Reshaping a minibinder for a bacterial ArsR-type protein

A phenylalanine on the target's first helix sits at the heart of this site, with nonpolar binder side chains gathered around its ring. The target is a bacterial HTH ArsR-type domain-containing protein, possibly one domain of it, and the minibinder has 85 residues. Every structure and every effect on binding described here comes from computation, not experiment.

Target sequence: MDLATKIFKAVANERRVKIIRMFGKKDEMTVNNIADELNLSLPSVSKHLLKLENVGLLKKRQTSKWIYYSLNLDKNKRINFAILKICKESR

Starting binder: QEEYIPFYKEEEDDDGNKKLVQIVNLPLLPEVRDAFAFVFNKAIKNGKPATVTFEVDGKKVTISYDGSTLTVSADGKTVTLSDNQ

Predicted complex (target, then binder):
């Protein structure tokens, strides 16, 4: 299965699209931030974030206390960048 | 700098071997991107399935999204994508 198909499978879930839409360009969020905002369980959000990070739509930064997620805005990954724009309604 | 979105499904031959078969290969053109954005936005906004049919290179393409499953059809071939979540 190629990368583009994996990315579309990851965004074929409305909860994951809603998660992507929560992020601004510079925003970082924890699992708790997202779970509170969407009224979803921590395990559910954690699984969604991992799936998005695994296909390169999100990136993570770990500190001693927290894991922070953010959009992966690498324009050199043109398919990833295009799919992020699709999810955020960037017409 | 045209890029394509290939959609594959996994098939099993008579010997139990798995292979990927390309079902449809969509160019990543503005109209294709707009179609995906439309169905994602409509389905999420309305909480209901959304479908769009458009034409690319003289071929009819249909895209459906219901919030859990993405379906892409072209040339009588269909790919269904979900992670069962």
């Amino acid at each position: 299965m190629d990368l583009a198909t994996k990315i579309f499978k990851a965004v074929a879930n409305e909860r994951r699209v809603k998660i992507i839409r929560m992020f601004g360009k510079k925003d970082e969020m924890t699992v708790n931030n997202i779970a509170d905002e969407l009224n979803l369980s921590l395990p559910s959000v954690s699984k969604h974030l991992l799936k998005l990070e695994n296909v390169g739509l999100l990136k993570k930064r770990q500190t001693s206390k927290w894991i922070y997620y953010s959009l992966n805005l690498d324009k050199n990954k043109r398919i990833n960048f295009a799919i992020l724009k699709i999810c955020k309604e960037s017409r | 700098q045209e890029e394509y979105i290939p959609f594959y499904k996994e098939e099993e031959d008579d010997d139990g071997n798995k292979k990927l078969v390309q079902i449809v290969n969509l160019p990543l053109l503005p109209e294709v991107r707009d179609a995906f954005a439309f169905v994602f936005n409509k389905a999420i906004k309305n909480g209901k399935p959304a479908t769009v049919t458009f034409e690319v290179d003289g071929k009819k393409v249909t895209i459906s999204y219901d919030g859990s499953t993405l379906t892409v059809s072209a040339d009588g071939k269909t790919v269904t994508l979900s992670d069962n979540q």

All changes are in the binder. Each variant is built on, and compared with, the best design so far.

Q: Is the F36W variant predicted to bind more tightly, and so worth synthesizing?

A: No, it is predicted to bind worse. Phe36, on the binder's helix, rests against the target's Phe8 and Ile86. With tryptophan there, the binder cannot be placed reliably, perhaps because the double ring is too large for the space.

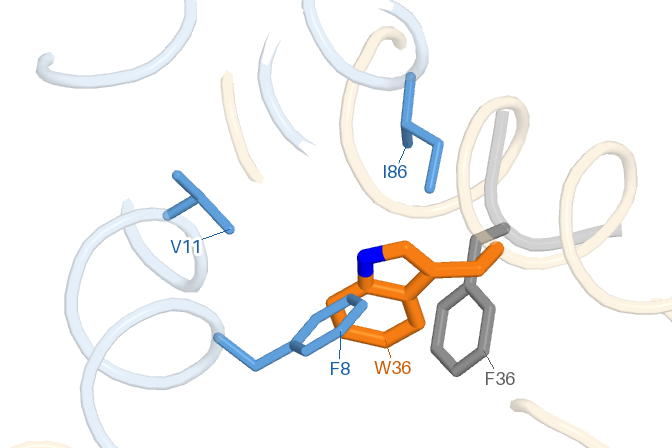
F36W overlaid on the earlier pose near Phe8, Val11 and Ile86, with the old side chain gray, the new one orange and target residues blue. These views use one predicted model apiece and draw its polar contacts as dashes; the text follows the consensus of the predictions, so the two can differ.

Q: True or false: P6I changes predicted binding very little.

A: False; predicted binding improves greatly. Pro6, in the binder's first strand, only grazes the target's Ala4 and Thr5. Isoleucine, which generally suits strands better, lies against the target's Met1, and elsewhere the binder's Asp83 gains a hydrogen bond to the target's Asn13. Either contact might contribute. P6I is carried forward.

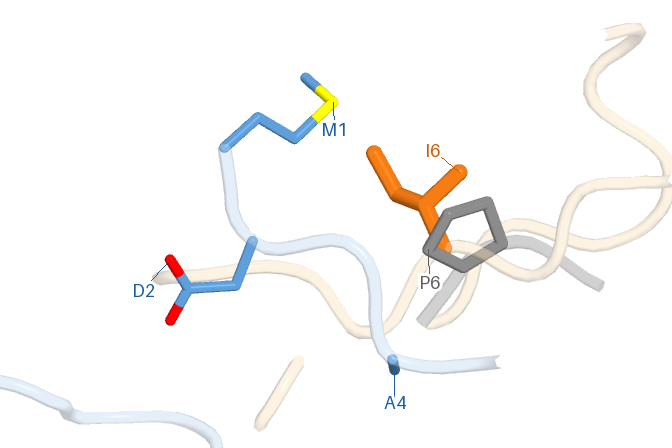
P6I beside the target's Met1, Asp2 and Ala4.

Q: Would you expect L70F to loosen the binder's hold?

A: Yes, the predicted hold loosens sharply. Leu70, in the binder's fifth strand, presses on the target's Phe8. Phenylalanine is also nonpolar, yet yields no dependable complex, which suggests that a rigid ring fits poorly here.

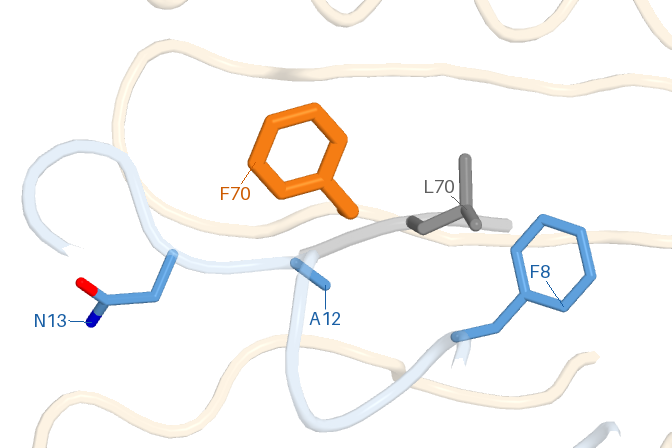
L70F with the target's Phe8, Ala12 and Asn13.

Q: How would T69Y with L81D change predicted engagement with the target?

A: Predicted engagement becomes much weaker, and the binder's placement is uncertain. Its loop residue Thr69 only brushes the target's Ala12, while Leu81, in the sixth strand, lies against the target's Phe8 and Lys9. Putting a charge into that nonpolar contact is a plausible cost, but the tyrosine may also matter.

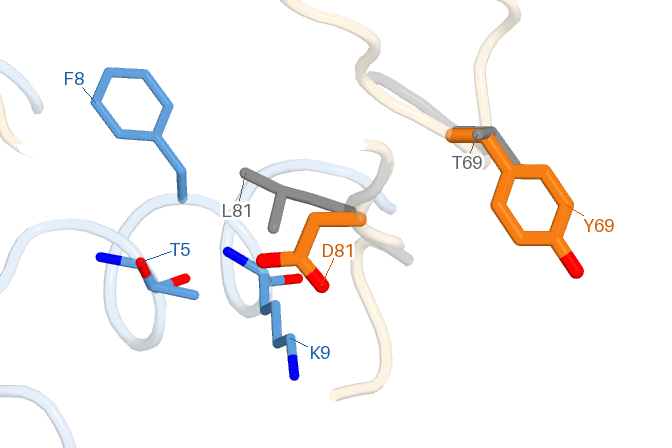
L81D and T69Y overlaid on the earlier pose, with the target's Thr5, Phe8 and Lys9.

Q: Is F36M with L70Y predicted to be affinity-enhancing, affinity-reducing or affinity-neutral?

A: Strongly affinity-reducing, by prediction. Both original side chains meet the target's Phe8, and no trustworthy arrangement emerges without them. Methionine gives up a flat ring at 36, while tyrosine adds a ring and a hydroxyl at 70. Their effects cannot be separated.

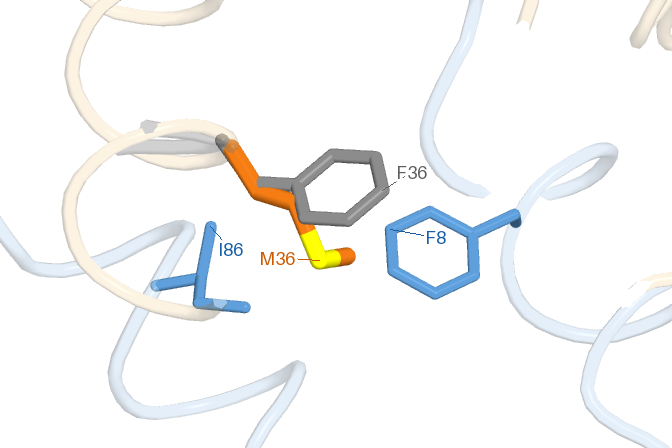
F36M overlaid on the earlier pose near the target's Phe8 and Ile86.

Q: Is N41L worth making if the goal is tighter predicted binding?

A: No, it is predicted to bind far worse. Asn41, on the binder's helix, nestles against Ser90 and Arg91 in the target's tail. Leucine is similar in size but leaves the complex in doubt, so this polar spot may need a side chain capable of hydrogen bonding.

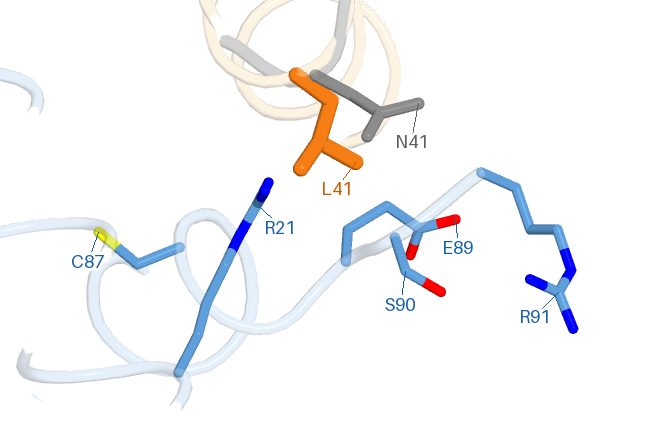
N41L overlaid on the earlier pose near the target's Arg21, Glu89, Ser90 and Arg91.

Q: True or false: E3D with L81Y makes little difference to predicted binding.

A: False; predicted binding deteriorates badly, with no credible placement. Glu3, in the binder's opening loop, forms a salt bridge with the target's Arg78, and aspartate keeps the charge but shortens the reach. Tyrosine at 81 may crowd the target's Phe8 and Lys9. Either could be responsible.

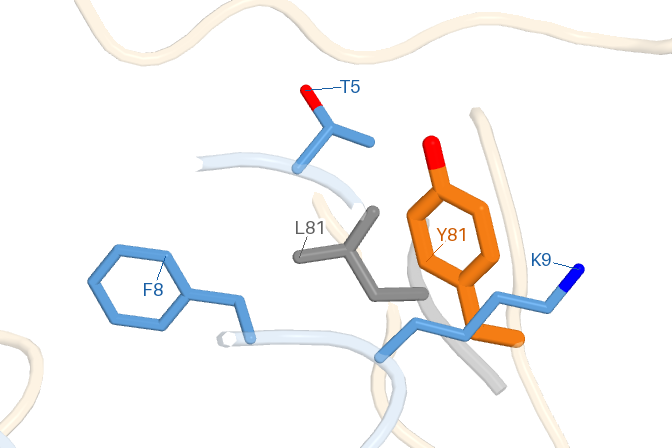
L81Y beside the target's Thr5, Phe8 and Lys9.

Q: Would you expect N41K with L81F to loosen the hold?

A: Yes, the modelled hold is far looser, and its geometry is unclear. Lysine at 41 would bring positive charge near the target's Arg91, while phenylalanine at 81 would add bulk against the target's Phe8. Leu81 has only been replaced alongside other changes, so its own importance remains an inference.

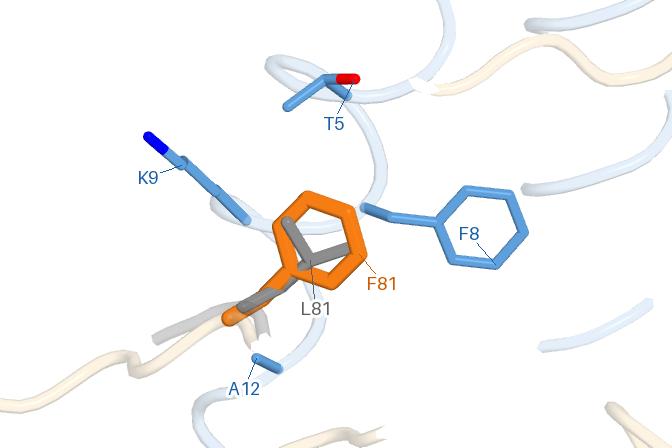
L81F overlaid on the earlier pose near the target's Thr5, Phe8, Lys9 and Ala12.

Q: How would F36Y change modelled engagement with the target?

A: It greatly weakens predicted engagement. Tyrosine adds only a hydroxyl to the ring that meets the target's Phe8 and Ile86, yet the binder finds no convincing fit. Taken with F36W, this suggests a snug, nonpolar space with little room for additions.

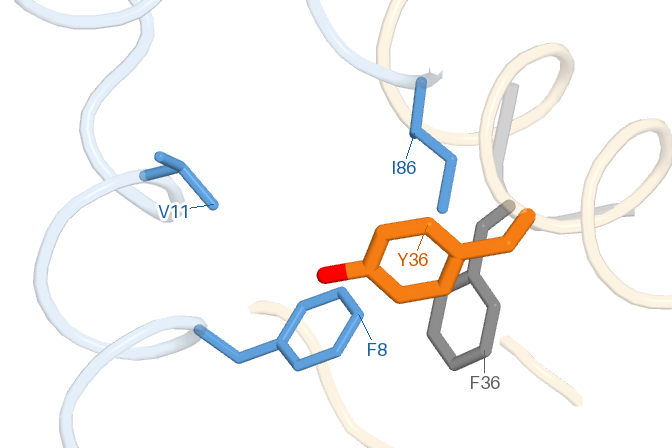
F36Y overlaid on the earlier pose near the target's Phe8, Val11 and Ile86.

Q: Does F40W with S82E enhance predicted affinity, reduce it or leave it alone?

A: It is predicted to reduce affinity severely, and no reliable structure results. Phe40, on the binder's helix, contacts the target's Phe8, Val11 and Ile86, while the binder's loop residue Ser82 just skims the target's Lys9 and Ala12. Crowding by tryptophan is plausible, though the added glutamate cannot be excluded.

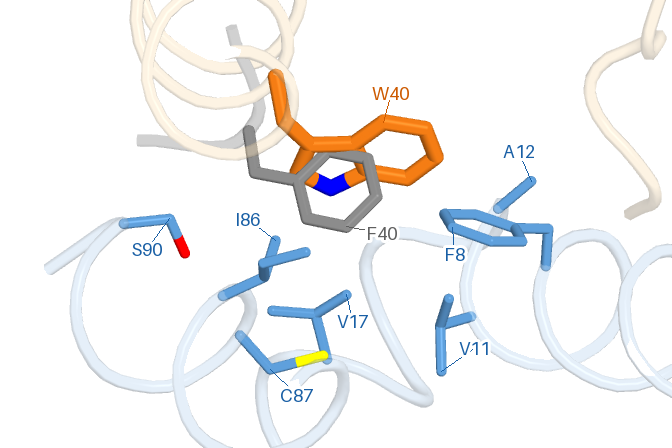
F40W among the target's Phe8, Val11, Val17 and Ile86.

Q: Is R33E with S68K expected to bind more tightly, and so worth synthesizing?

A: Yes, likely worth it, as predicted binding improves. Arg33, on the binder's helix, leans on the target's Ile86. Glutamate instead meets the target's Ala82 and forms a salt bridge with its Lys85. In a binder loop, Lys68 stays at the fringe of the target's Ala12 and Asn13, as serine did.

Nearby, the binder's Phe40 trades the target's Phe8 for Val17, its Asn41 gains a hydrogen bond to the target's Ser90, and its Ala37 leaves the target's Glu89. Charge pairing is an appealing explanation, but neither change is isolated. Both are carried forward.

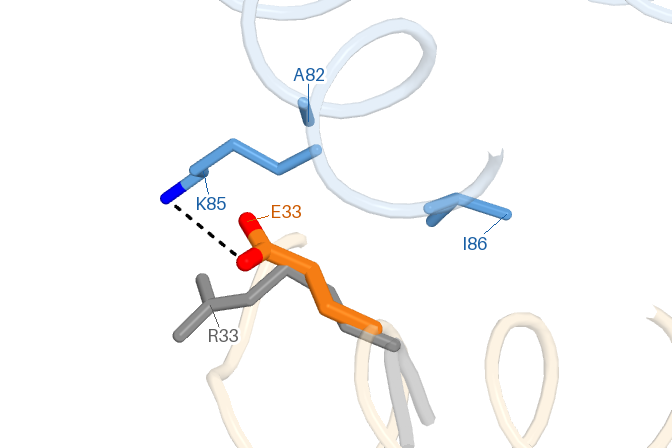
R33E with the target's Ala82, Lys85 and Ile86.

Q: True or false: E3P with K45M hardly alters predicted binding.

A: False; predicted binding falls steeply, and the complex becomes uncertain. Proline cannot make the salt bridge from the binder's Glu3 to the target's Arg78. Methionine removes a like-charge pairing between Lys45, on the binder's helix, and the target's Arg91. That sounds helpful, but the pair of changes shows no net benefit.

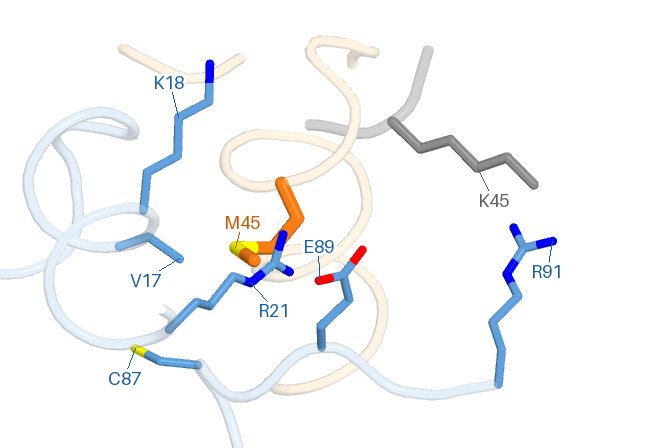
K45M overlaid on the earlier pose near the target's Lys18, Arg21, Glu89 and Arg91.

Q: Would you expect I6P to loosen the hold?

A: No, the predicted hold is about the same. By now the binder's Ile6 only grazes the target's Asp2, Ala4 and Thr5, and proline is similarly peripheral, near Ala4, Thr5 and Ile79. The binder's Ala37 loses contact with the target's Ile86. Isoleucine's earlier advantage evidently depends on context, in a way the contacts do not explain. The best design so far keeps Ile6.

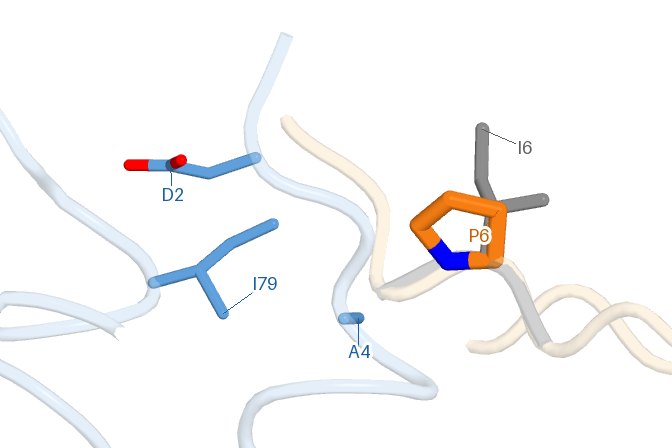
I6P beside the target's Asp2, Ala4 and Ile79.

Q: How would Q1E with D83Y change predicted engagement?

A: Modelled engagement weakens greatly, leaving no dependable arrangement. The binder's terminal Gln1 scarcely reaches the target's Arg78, whereas Asp83, in its final loop, pairs with the target's Arg16 and Lys51. Losing that negative charge seems the likelier cause, though the changes come together.

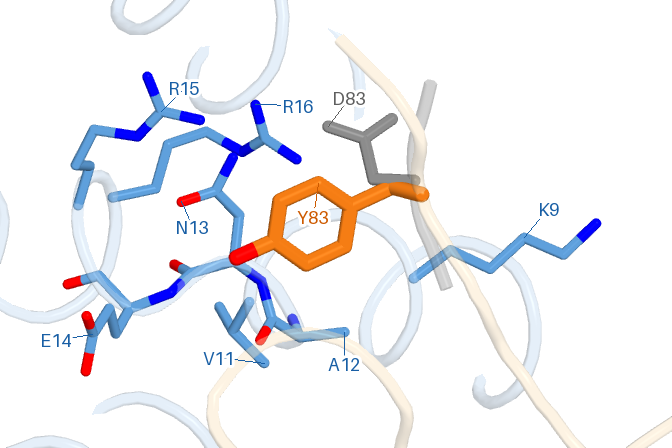
D83Y overlaid on the earlier pose near the target's Lys9, Asn13 and Arg16.

Q: Is E33K with K68S expected to be affinity-enhancing, affinity-reducing or affinity-neutral?

A: Strongly affinity-reducing, as computed. Lysine at 33 loses the contacts with the target's Ala82 and Lys85 and only brushes its Ile86, while Ser68 remains marginal near the target's Ala12. The binder shifts, and its Asn41 loses the hydrogen bond to the target's Ser90. Repulsion from Lys85 would fit, but position 68 may contribute too.

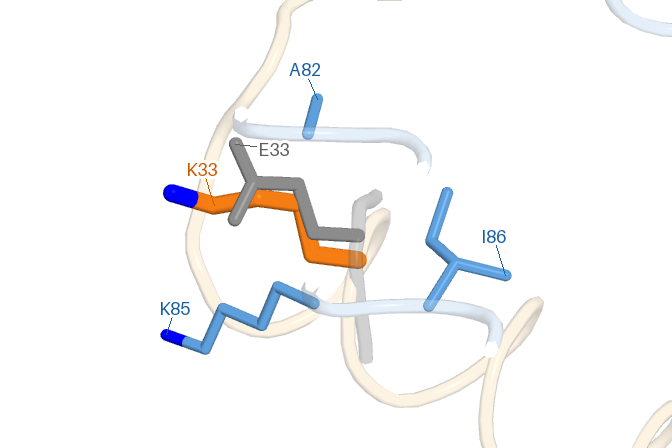
E33K with the target's Ala82, Lys85 and Ile86.

Q: Is E2I with L29I worth making for tighter predicted binding?

A: Yes, it is predicted to bind better. Both positions lie in binder loops, and neither touches the target consistently before or after, so the contacts do not explain the gain. An effect on the binder's own shape is possible. Both changes are carried forward.

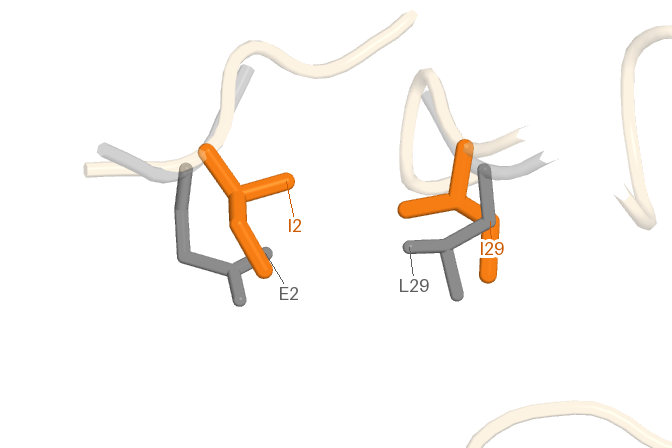
E2I and L29I, with no target residue close enough to be drawn.

Q: True or false: E33W changes predicted binding very little.

A: False; predicted binding deteriorates greatly. Tryptophan lies against the target's Ala82 and Ile86 but gives up the salt bridge to its Lys85. The binder's Asp34 also loses its bridge to Lys85, and its Leu28 leaves the target's Arg78 and Ala82. This lone change supports a role for Glu33, although added bulk may matter as well as lost charge.

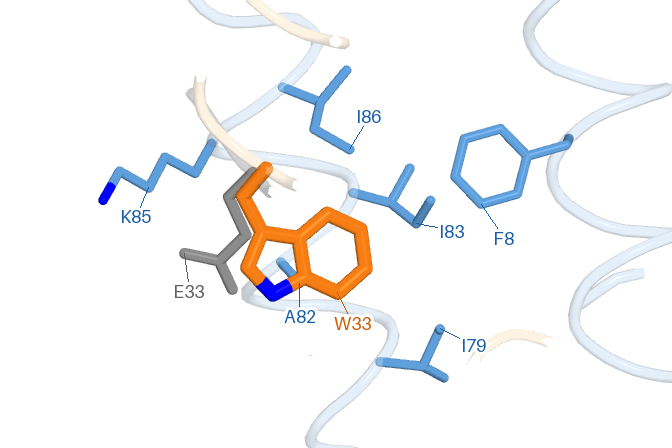
E33W among the target's Ile79, Ala82, Lys85 and Ile86.

Q: Would you expect E33D with N41S to loosen the hold?

A: Yes, the predicted hold loosens sharply, and the binder's position is unreliable. In the best design so far, the binder's Asn41 hydrogen-bonds to the target's Arg21 and Ser90 and to the backbone of Lys88 and Ser90. Serine may be too short to do the same, and aspartate at 33 may fall short of the target's Lys85. Each keeps the general chemistry, but the pair does not substitute.

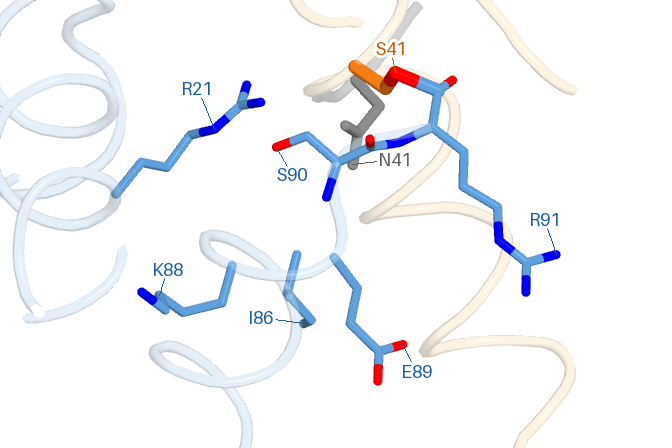
N41S near the target's Arg21, Lys88, Glu89 and Ser90.

Q: How would N41L with D83N change modelled engagement?

A: Predicted engagement is much weaker, with no trustworthy complex. Leucine's side chain cannot make the hydrogen bonds of the binder's Asn41. The binder's Asp83 hydrogen-bonds to the target's Asn13 and forms a salt bridge with its Arg16, which neutral asparagine cannot retain. N41L was already damaging alone, so this says little about D83N.

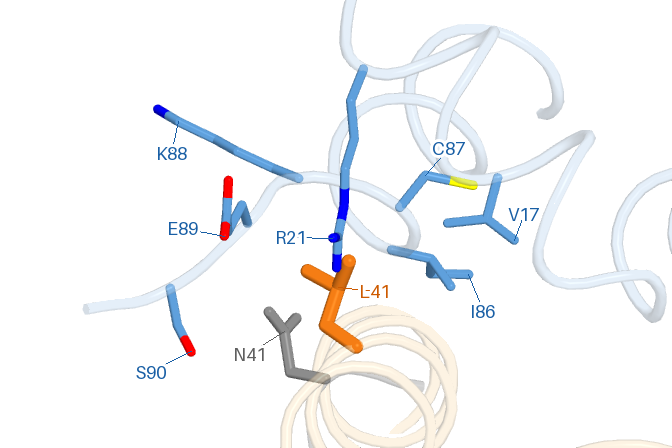
N41L overlaid on the earlier pose near the target's Arg21, Lys88, Glu89 and Ser90.

The best design overall carries E2I, P6I, L29I, R33E and S68K. It is predicted to bind far better than the start, with a confidently modelled interface.

Final binder: QIEYIIFYKEEEDDDGNKKLVQIVNLPLIPEVEDAFAFVFNKAIKNGKPATVTFEVDGKKVTISYDGKTLTVSADGKTVTLSDNQ

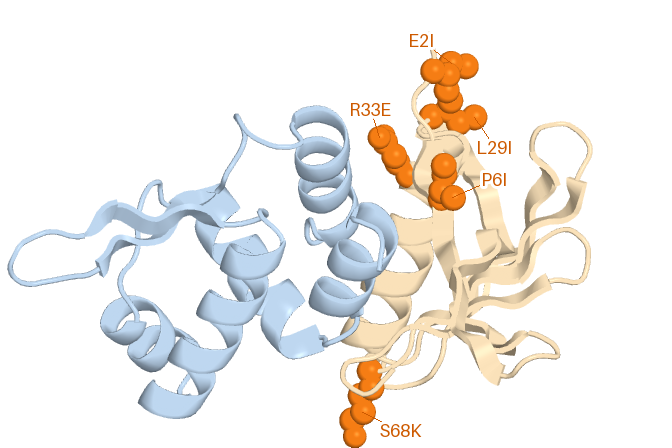
The final complex, with the target pale blue, the binder pale orange and side chains that differ from the start as orange spheres.

The predictions favor a closely fitted nonpolar center. The binder's Ile5, Phe7, Phe36, Leu70 and Leu81 surround the target's Phe8, while its Phe40 covers the target's Val11, Val17 and Ile86. Single changes support phenylalanine at 36 and leucine at 70. The case for Phe40 and Leu81 rests on their contacts and on paired changes.

Around that center, the predictions favor polar partners with the right charge and reach: glutamate at binder position 33 for the target's Lys85, asparagine at 41 for its Arg21 and tail and, less certainly, aspartate at 83 for its Asn13 and Arg16. Glu3 near the target's Arg78 also seems worth keeping, as do the hydrogen bonds from the binder's Tyr65 and Gly67 to the target's backbone around Glu14, though those two residues are untested.

The computed results argue against larger rings or added polar groups beside the target's Phe8, a positive or bulky residue facing its Lys85, and leucine in place of the binder's Asn41.